Biochemist: The target is a carrier domain-containing protein from Chitinophaga.

Target sequence: MIDTQKFLQEFKEQYVDGEATGMTMDSEFKKFPSWDSLTAISLLAEIKYRYNVDIEEDELNGCSRVADVYHLIEKKIAHA

Starting minibinder: SSIGLDLAIKKRIKELAPLAFEAEVAGKDPIPLLFEILSLISKIEDPEITKEGFEIMFEAKPKIKAYRKAQRAAGAAQ

Co-folded model of the target and the binder:
């Protein structure tokens, strides 16, 4: 089981410092100021590194809230 | 894959990482290079060499992030 506080902190770290302040599991992560293609690939790489899970760019684009990404990772771990 | 092949892949990652930053600074898209790096990391079999590949990628990230932050601040001031 993934620790949600650690996951949220790791998620926020992919953004530019100070631009993910106030992000929660319910936040729409693509609406934060430093969301861009670099943030997207940084998330994919971090997730692969930490959880050994491959998330396709289209799968990430289908998520809207931070919690959606959390649940997608859990689903992939369960089916690994 | 042998240790020799894994080390060659790591060497390729080390070559590509600065090119991604150079592309960003030149106004070109760094993302294909970053995806190529991630693809190369996935081909490494030795877990320690895999970890080193990720470390190279993660060292490049703060430089590109800082550059984009500066560029956005400059654009907003326009």
């Amino acid at each position: 089981m993934i620790d949600t506080q650690k996951f949220l902190q790791e998620f926020k770290e992919q953004y530019v410092d100070g631009e993910a302040t106030g992000m929660t599991m319910d936040s729409e992560f693509k609406k934060f100021p430093s969301w861009d293609s670099l943030t997207a690939i940084s998330l994919l790489a971090e997730i692969k590194y930490r959880y050994n899970v491959d998330i396709e760019e289209d799968e990430l684009n289908g998520c809207s809230r931070v919690a959606d990404v959390y649940h997608l990772i859990e689903k992939k771990i369960a089916h690994a | 894959s042998s240790i020799g092949l894994d080390l060659a892949i790591k060497k390729r990652i080390k070559e590509l990482a600065p090119l991604a930053f150079e592309a960003e600074v030149a106004g070109k898209d760094p993302i294909p290079l970053l995806f190529e790096i991630l693809s190369l990391i996935s081909k490494i079999e030795d877990p320690e060499i895999t970890k080193e590949g990720f470390e190279i990628m993660f060292e490049a990230k703060p430089k590109i992030k800082a550059y984009r932050k500066a560029q956005r601040a400059a654009g907003a001031a326009q």

Structural biologist: All structures and binding effects here are computed rather than measured.

Biochemist: The first step is Phe35 to Glu, in the binder's second helix. Which way does binding move?

Structural biologist: Neither way, as predicted, so Phe35 stays. Its ring lies against the target's Ile41, Leu44 and Glu57. Glutamate keeps only Ile41 and brings like charge near Glu57, apparently at little cost.

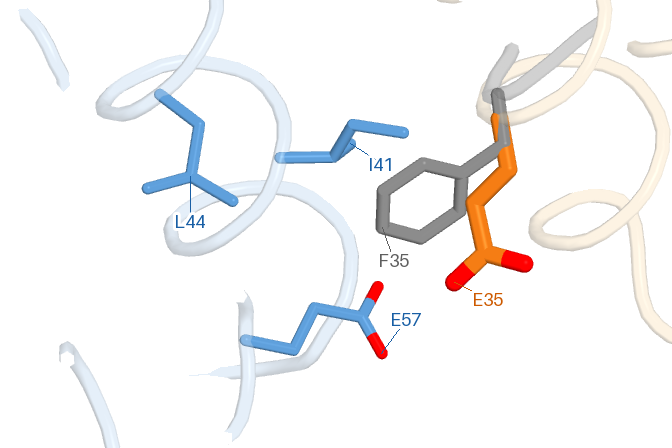
Binder Phe35 to Glu near target Ile41, Leu44 and Glu57, with the old side chain gray, the new one orange and target residues blue. The close-ups each come from a single predicted structure, whose polar contacts are dashed; only those that persist from model to model count as bonds in the text.

Biochemist: How do binder Leu38 to Gln and Lys61 to Arg together affect recognition?

Structural biologist: Predicted recognition suffers, and both are dropped. Leu38, in the second helix, rests on target Ala45, while Lys61, in the third, hydrogen-bonds to target Gln14 and touches Ser42. The variant has no reliable modelled placement. Burying a polar glutamine may be costly, but either substitution could be responsible.

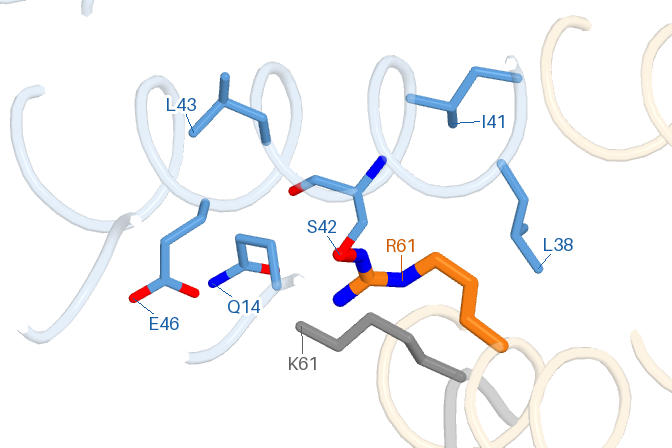
Binder Lys61 to Arg, with target Gln14, Leu38 and Ser42.

Biochemist: Should Lys65 to Ala, in the third helix, be avoided?

Structural biologist: No, it boosts predicted binding and becomes the current lead. Lysine's hydrogen bond to the backbone of target Glu13 goes, and alanine only grazes target Leu38. However, binder Lys61 gains a bond to the target's Gln14 backbone, so removing a long, charged neighbour may let it settle.

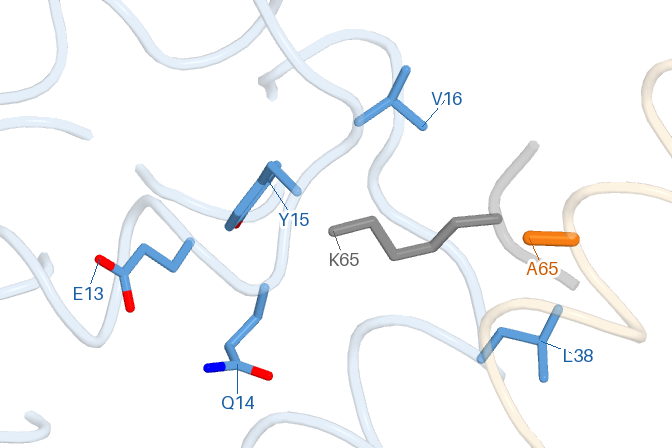
Binder Lys65 to Ala, with target Glu13, Gln14 and Leu38.

Biochemist: Does Ile31 to Leu, in the second helix, weaken or strengthen the association?

Structural biologist: It weakens it in the model, so Ile31 stays. Isoleucine meets target Ser37 and Leu38, whereas leucine reaches only Ser37. Both are hydrophobic, which suggests that shape matters here.

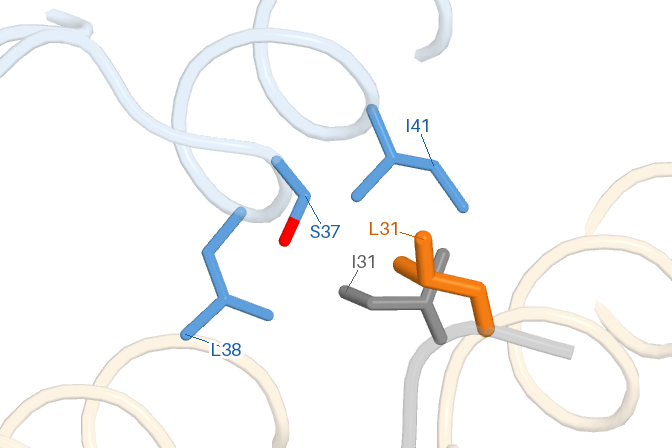
Binder Ile31 to Leu, with target Ser37, Leu38 and Ile41.

Biochemist: Where does binding go with Met57 to Phe plus Lys61 to Gln, both in the third helix?

Structural biologist: Upward, by prediction, and the pair joins the current lead. Phenylalanine covers target Ile41 and Ala45 as methionine did, but more rigidly. Glutamine stays against target Ser42 and hydrogen-bonds to the backbone of target Leu38 instead of Gln14. Binder Arg72 gains a salt bridge to target Asp36, while binder Leu38 leaves target Leu44 and Lys48. Neither substitution can be credited alone.

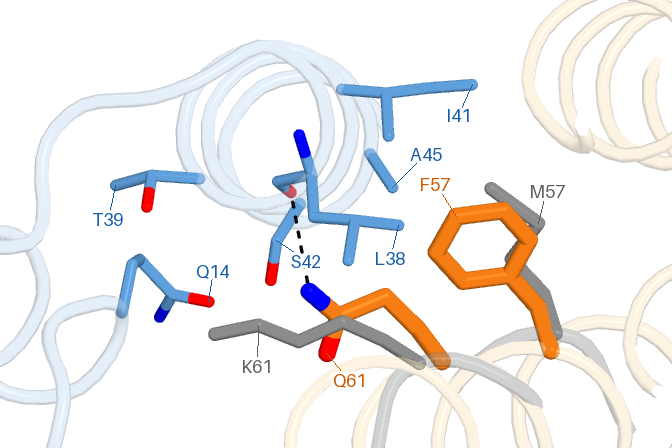
Binder Met57 to Phe and Lys61 to Gln, with target Leu38, Ile41, Ser42 and Ala45.

Biochemist: What does Phe57 to His do to recognition?

Structural biologist: Recognition is expected to suffer, so Phe57 remains. Histidine only brushes target Ile41 and Ala45, and binder Arg72 loses its bridge to Asp36. A smaller, more polar ring probably covers this hydrophobic patch poorly.

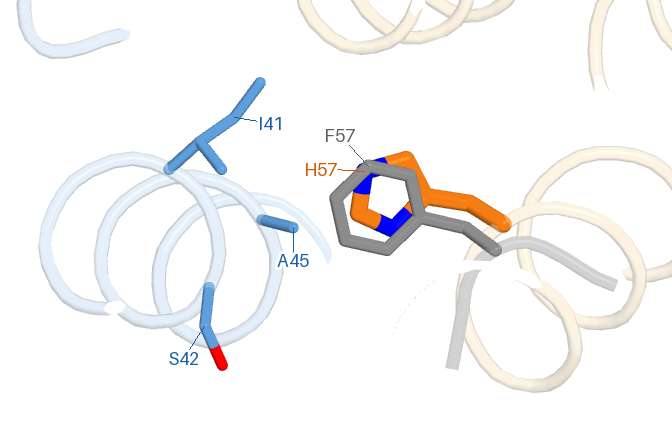
Binder Phe57 to His, with target Ile41, Ser42 and Ala45.

Biochemist: Is binder Ser42 to Gly, in the second helix, one to avoid?

Structural biologist: Not necessarily; it is computed to be neutral, though it isn't kept. Both residues merely skim target Lys48, so there seems little to lose.

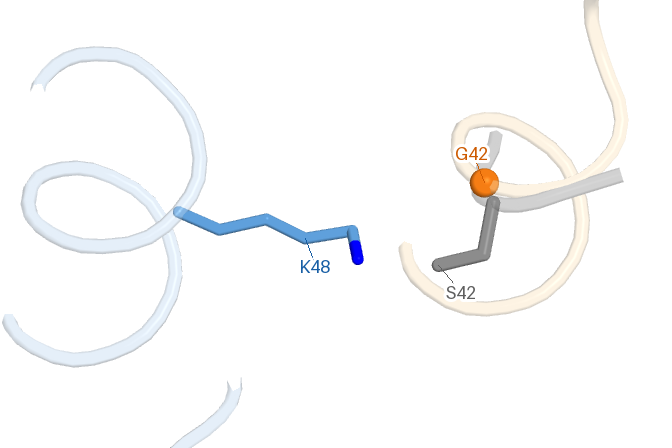
Binder Ser42 to Gly, with target Lys48.

Biochemist: Does binder Leu38 to Ile tighten or loosen the association?

Structural biologist: Neither, in the prediction, and leucine stays. Both isomers sit against target Ile41 and Ala45, which apparently accept either branching pattern.

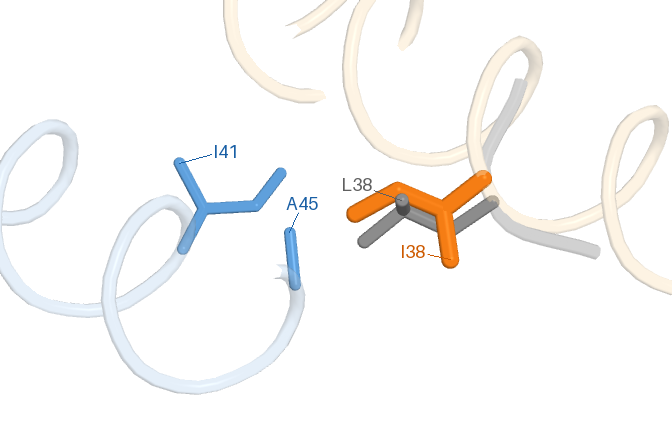
Binder Leu38 to Ile, with target Ile41 and Ala45.

Biochemist: In which direction does Phe35 to Trp shift binding?

Structural biologist: No shift is predicted, and the current lead stands. Tryptophan keeps target Ile41 and Leu44 but loses Glu57. The larger ring finds no new partner.

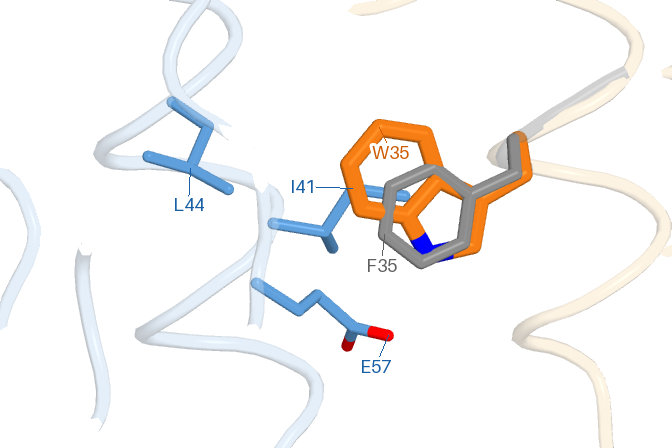
Binder Phe35 to Trp, with target Ile41, Leu44 and Glu57.

Biochemist: How is recognition with Leu34 to Trp and Leu38 to Phe, both in the binder's second helix?

Structural biologist: Far worse in the model, so both are discarded. Tryptophan touches target Ile41 as leucine did. Phenylalanine keeps Ala45 but trades Ile41 for Leu44 and Lys48. Elsewhere, binder Gln61 loses its backbone hydrogen bond, Ile31 moves from target Leu38 to Ile41, and Arg72 switches from target Asp36 to Glu19. The added bulk may displace the binder, though I can't separate the two substitutions.

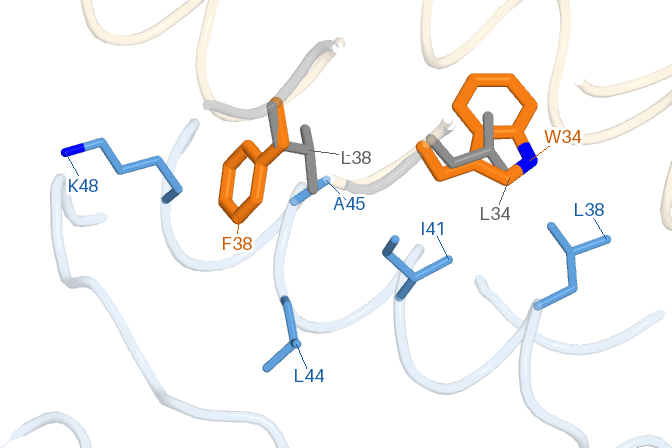
Binder Leu34 to Trp and Leu38 to Phe, with target Ile41, Leu44, Ala45 and Lys48.

Biochemist: Should we steer clear of Phe35 to Tyr?

Structural biologist: Not necessarily; predicted binding is about the same, and Phe35 is retained. Tyrosine holds target Ile41 and Leu44 and lets go of Glu57. With glutamate and tryptophan also tolerated, this position looks permissive.

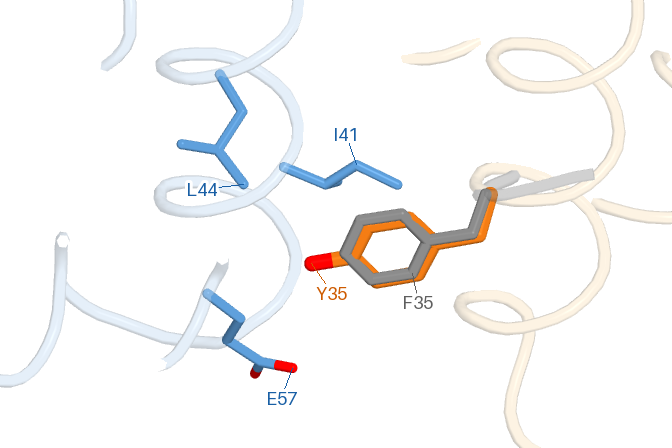
Binder Phe35 to Tyr, with target Ile41, Leu44 and Glu57.

Biochemist: Does Ile31 to Val weaken or strengthen the association?

Structural biologist: The model says neither, so Ile31 remains. Valine keeps target Ser37 and loses Leu38, just as leucine did, so that lost contact cannot explain leucine's penalty. Perhaps what counts is branching at the beta carbon, which valine and isoleucine share.

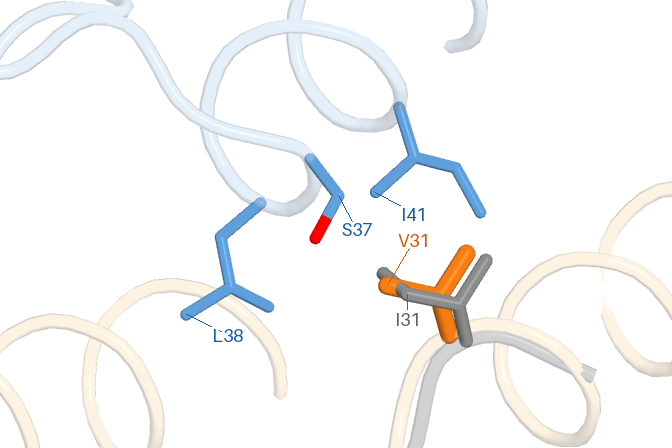
Binder Ile31 to Val, with target Ser37, Leu38 and Ile41.

Biochemist: Is binding up or down with Gln61 to Tyr?

Structural biologist: Down, as computed, so Gln61 stays. Tyrosine lies against target Leu38 and Ser42 without glutamine's hydrogen bond to the Leu38 backbone. A bulky ring may suit this partly polar spot less well than a slender amide.

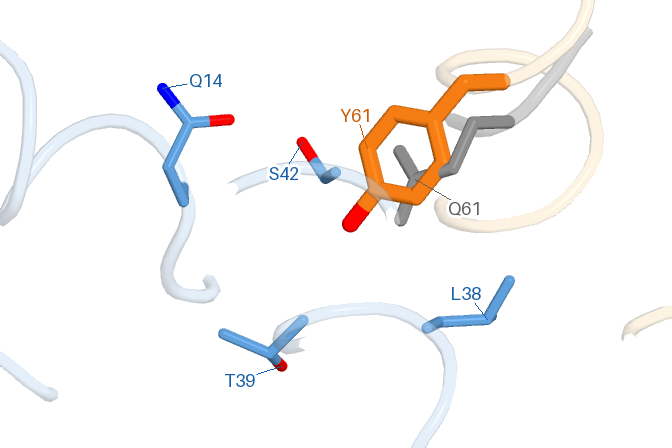
Binder Gln61 to Tyr, with target Leu38 and Ser42.

Biochemist: What happens to recognition with Ala65 to Gly and Arg68 to Lys, in the third helix?

Structural biologist: Predicted recognition looks essentially the same, and neither is adopted. Alanine grazes target Leu38, and glycine grazes both it and Val16. Lysine preserves arginine's salt bridge to target Asp36, though not its contact with Leu38. Binder Gln61's hydrogen bond and Arg72's bridge to Asp36 both disappear, so neither seems indispensable.

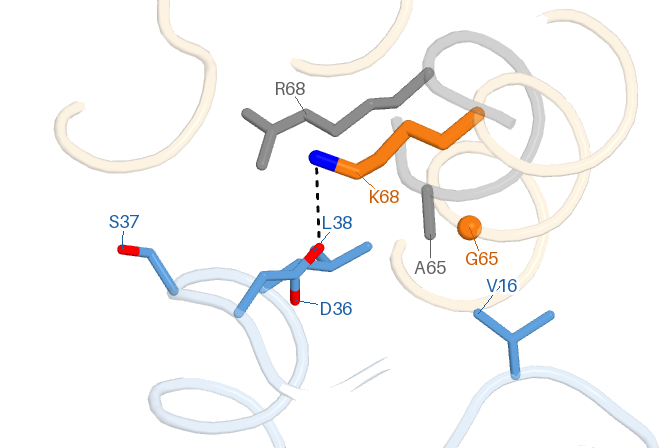
Binder Ala65 to Gly and Arg68 to Lys, with target Val16, Asp36 and Leu38.

Biochemist: Should Arg68 to Trp be avoided?

Structural biologist: Yes, predicted binding drops sharply, and Arg68 stays. Tryptophan touches target Asp36 and Leu38 but cannot form the salt bridge. Binder Gln61 also loses its hydrogen bond, while Phe54 picks up target Ala45. Since the lysine variant held up, positive charge facing Asp36 probably matters, although bulk may contribute.

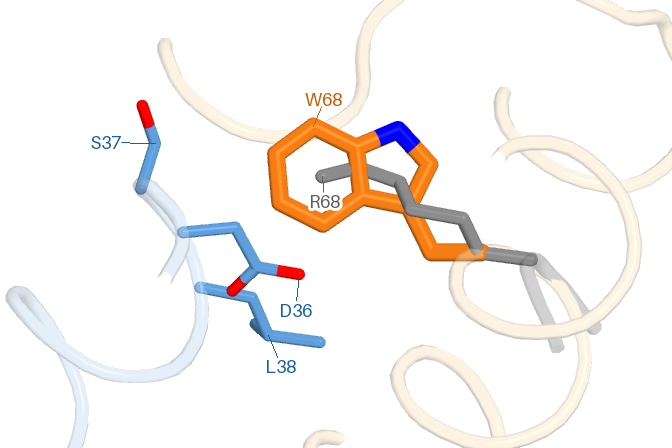
Binder Arg68 to Trp, with target Asp36, Ser37 and Leu38.

Biochemist: Does Ala66 to Arg, in the third helix, weaken or strengthen the association?

Structural biologist: It strengthens it greatly in the prediction and becomes the current lead. Alanine has no stable contact with the target, whereas arginine forms a salt bridge to Asp17 in a target loop. Binder Lys69 gains a bridge to Asp17 too. The improvement plausibly comes from matching this acidic loop with positive charge.

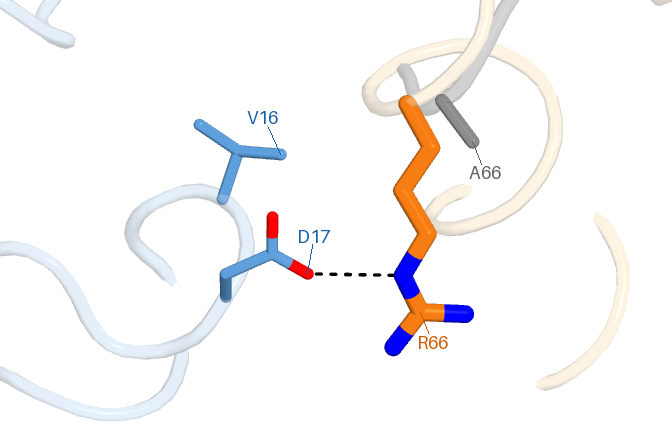
Binder Ala66 to Arg, with target Val16 and Asp17.

Biochemist: Which design is best overall?

Structural biologist: That one, combining Met57 to Phe, Lys61 to Gln, Lys65 to Ala and Ala66 to Arg. It is predicted to bind far better than the start, with a confidently modelled interface.

Final sequence: SSIGLDLAIKKRIKELAPLAFEAEVAGKDPIPLLFEILSLISKIEDPEITKEGFEIFFEAQPKIARYRKAQRAAGAAQ

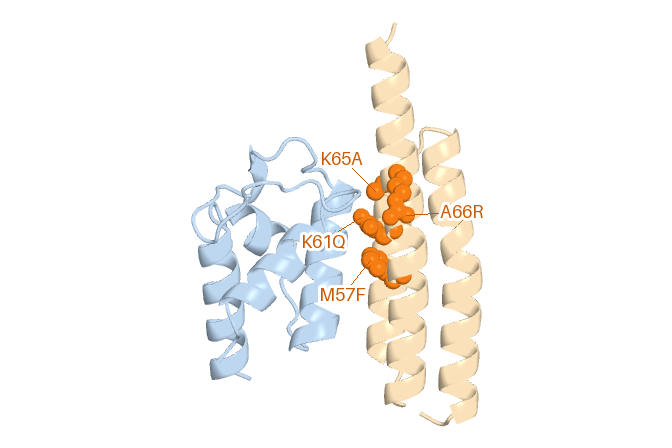
The final complex, with the target pale blue, the binder pale orange and side chains that differ from the start as orange spheres.

Biochemist: So what does this target want from a binder?

Structural biologist: The predictions favor a hydrophobic centre with positive charge alongside. Binder Leu34, Leu38 and Phe57 cover target Ile41 and Ala45, and Ile31 and Ile64 meet target Leu38. Binder Phe54 and Phe58 rest on target Tyr49, although positions 54, 58 and 64 are untested. Position 31 suits isoleucine or valine, 38 leucine or isoleucine, 57 a large nonpolar side chain, 61 glutamine and 65 something small. Positions 35 and 42 tolerate the substitutions tried.

For the target's acidic loop residues, the predictions favor binder Arg66 and Lys69 facing Asp17, with Lys69 also reaching Glu19, and a positive side chain at 68 facing Asp36, supported by Arg72. They argue against leucine at 31, histidine at 57, tyrosine at 61 and pairing Gln38 with Arg61, and most strongly against aromatics at 34 and 38 together or tryptophan at 68.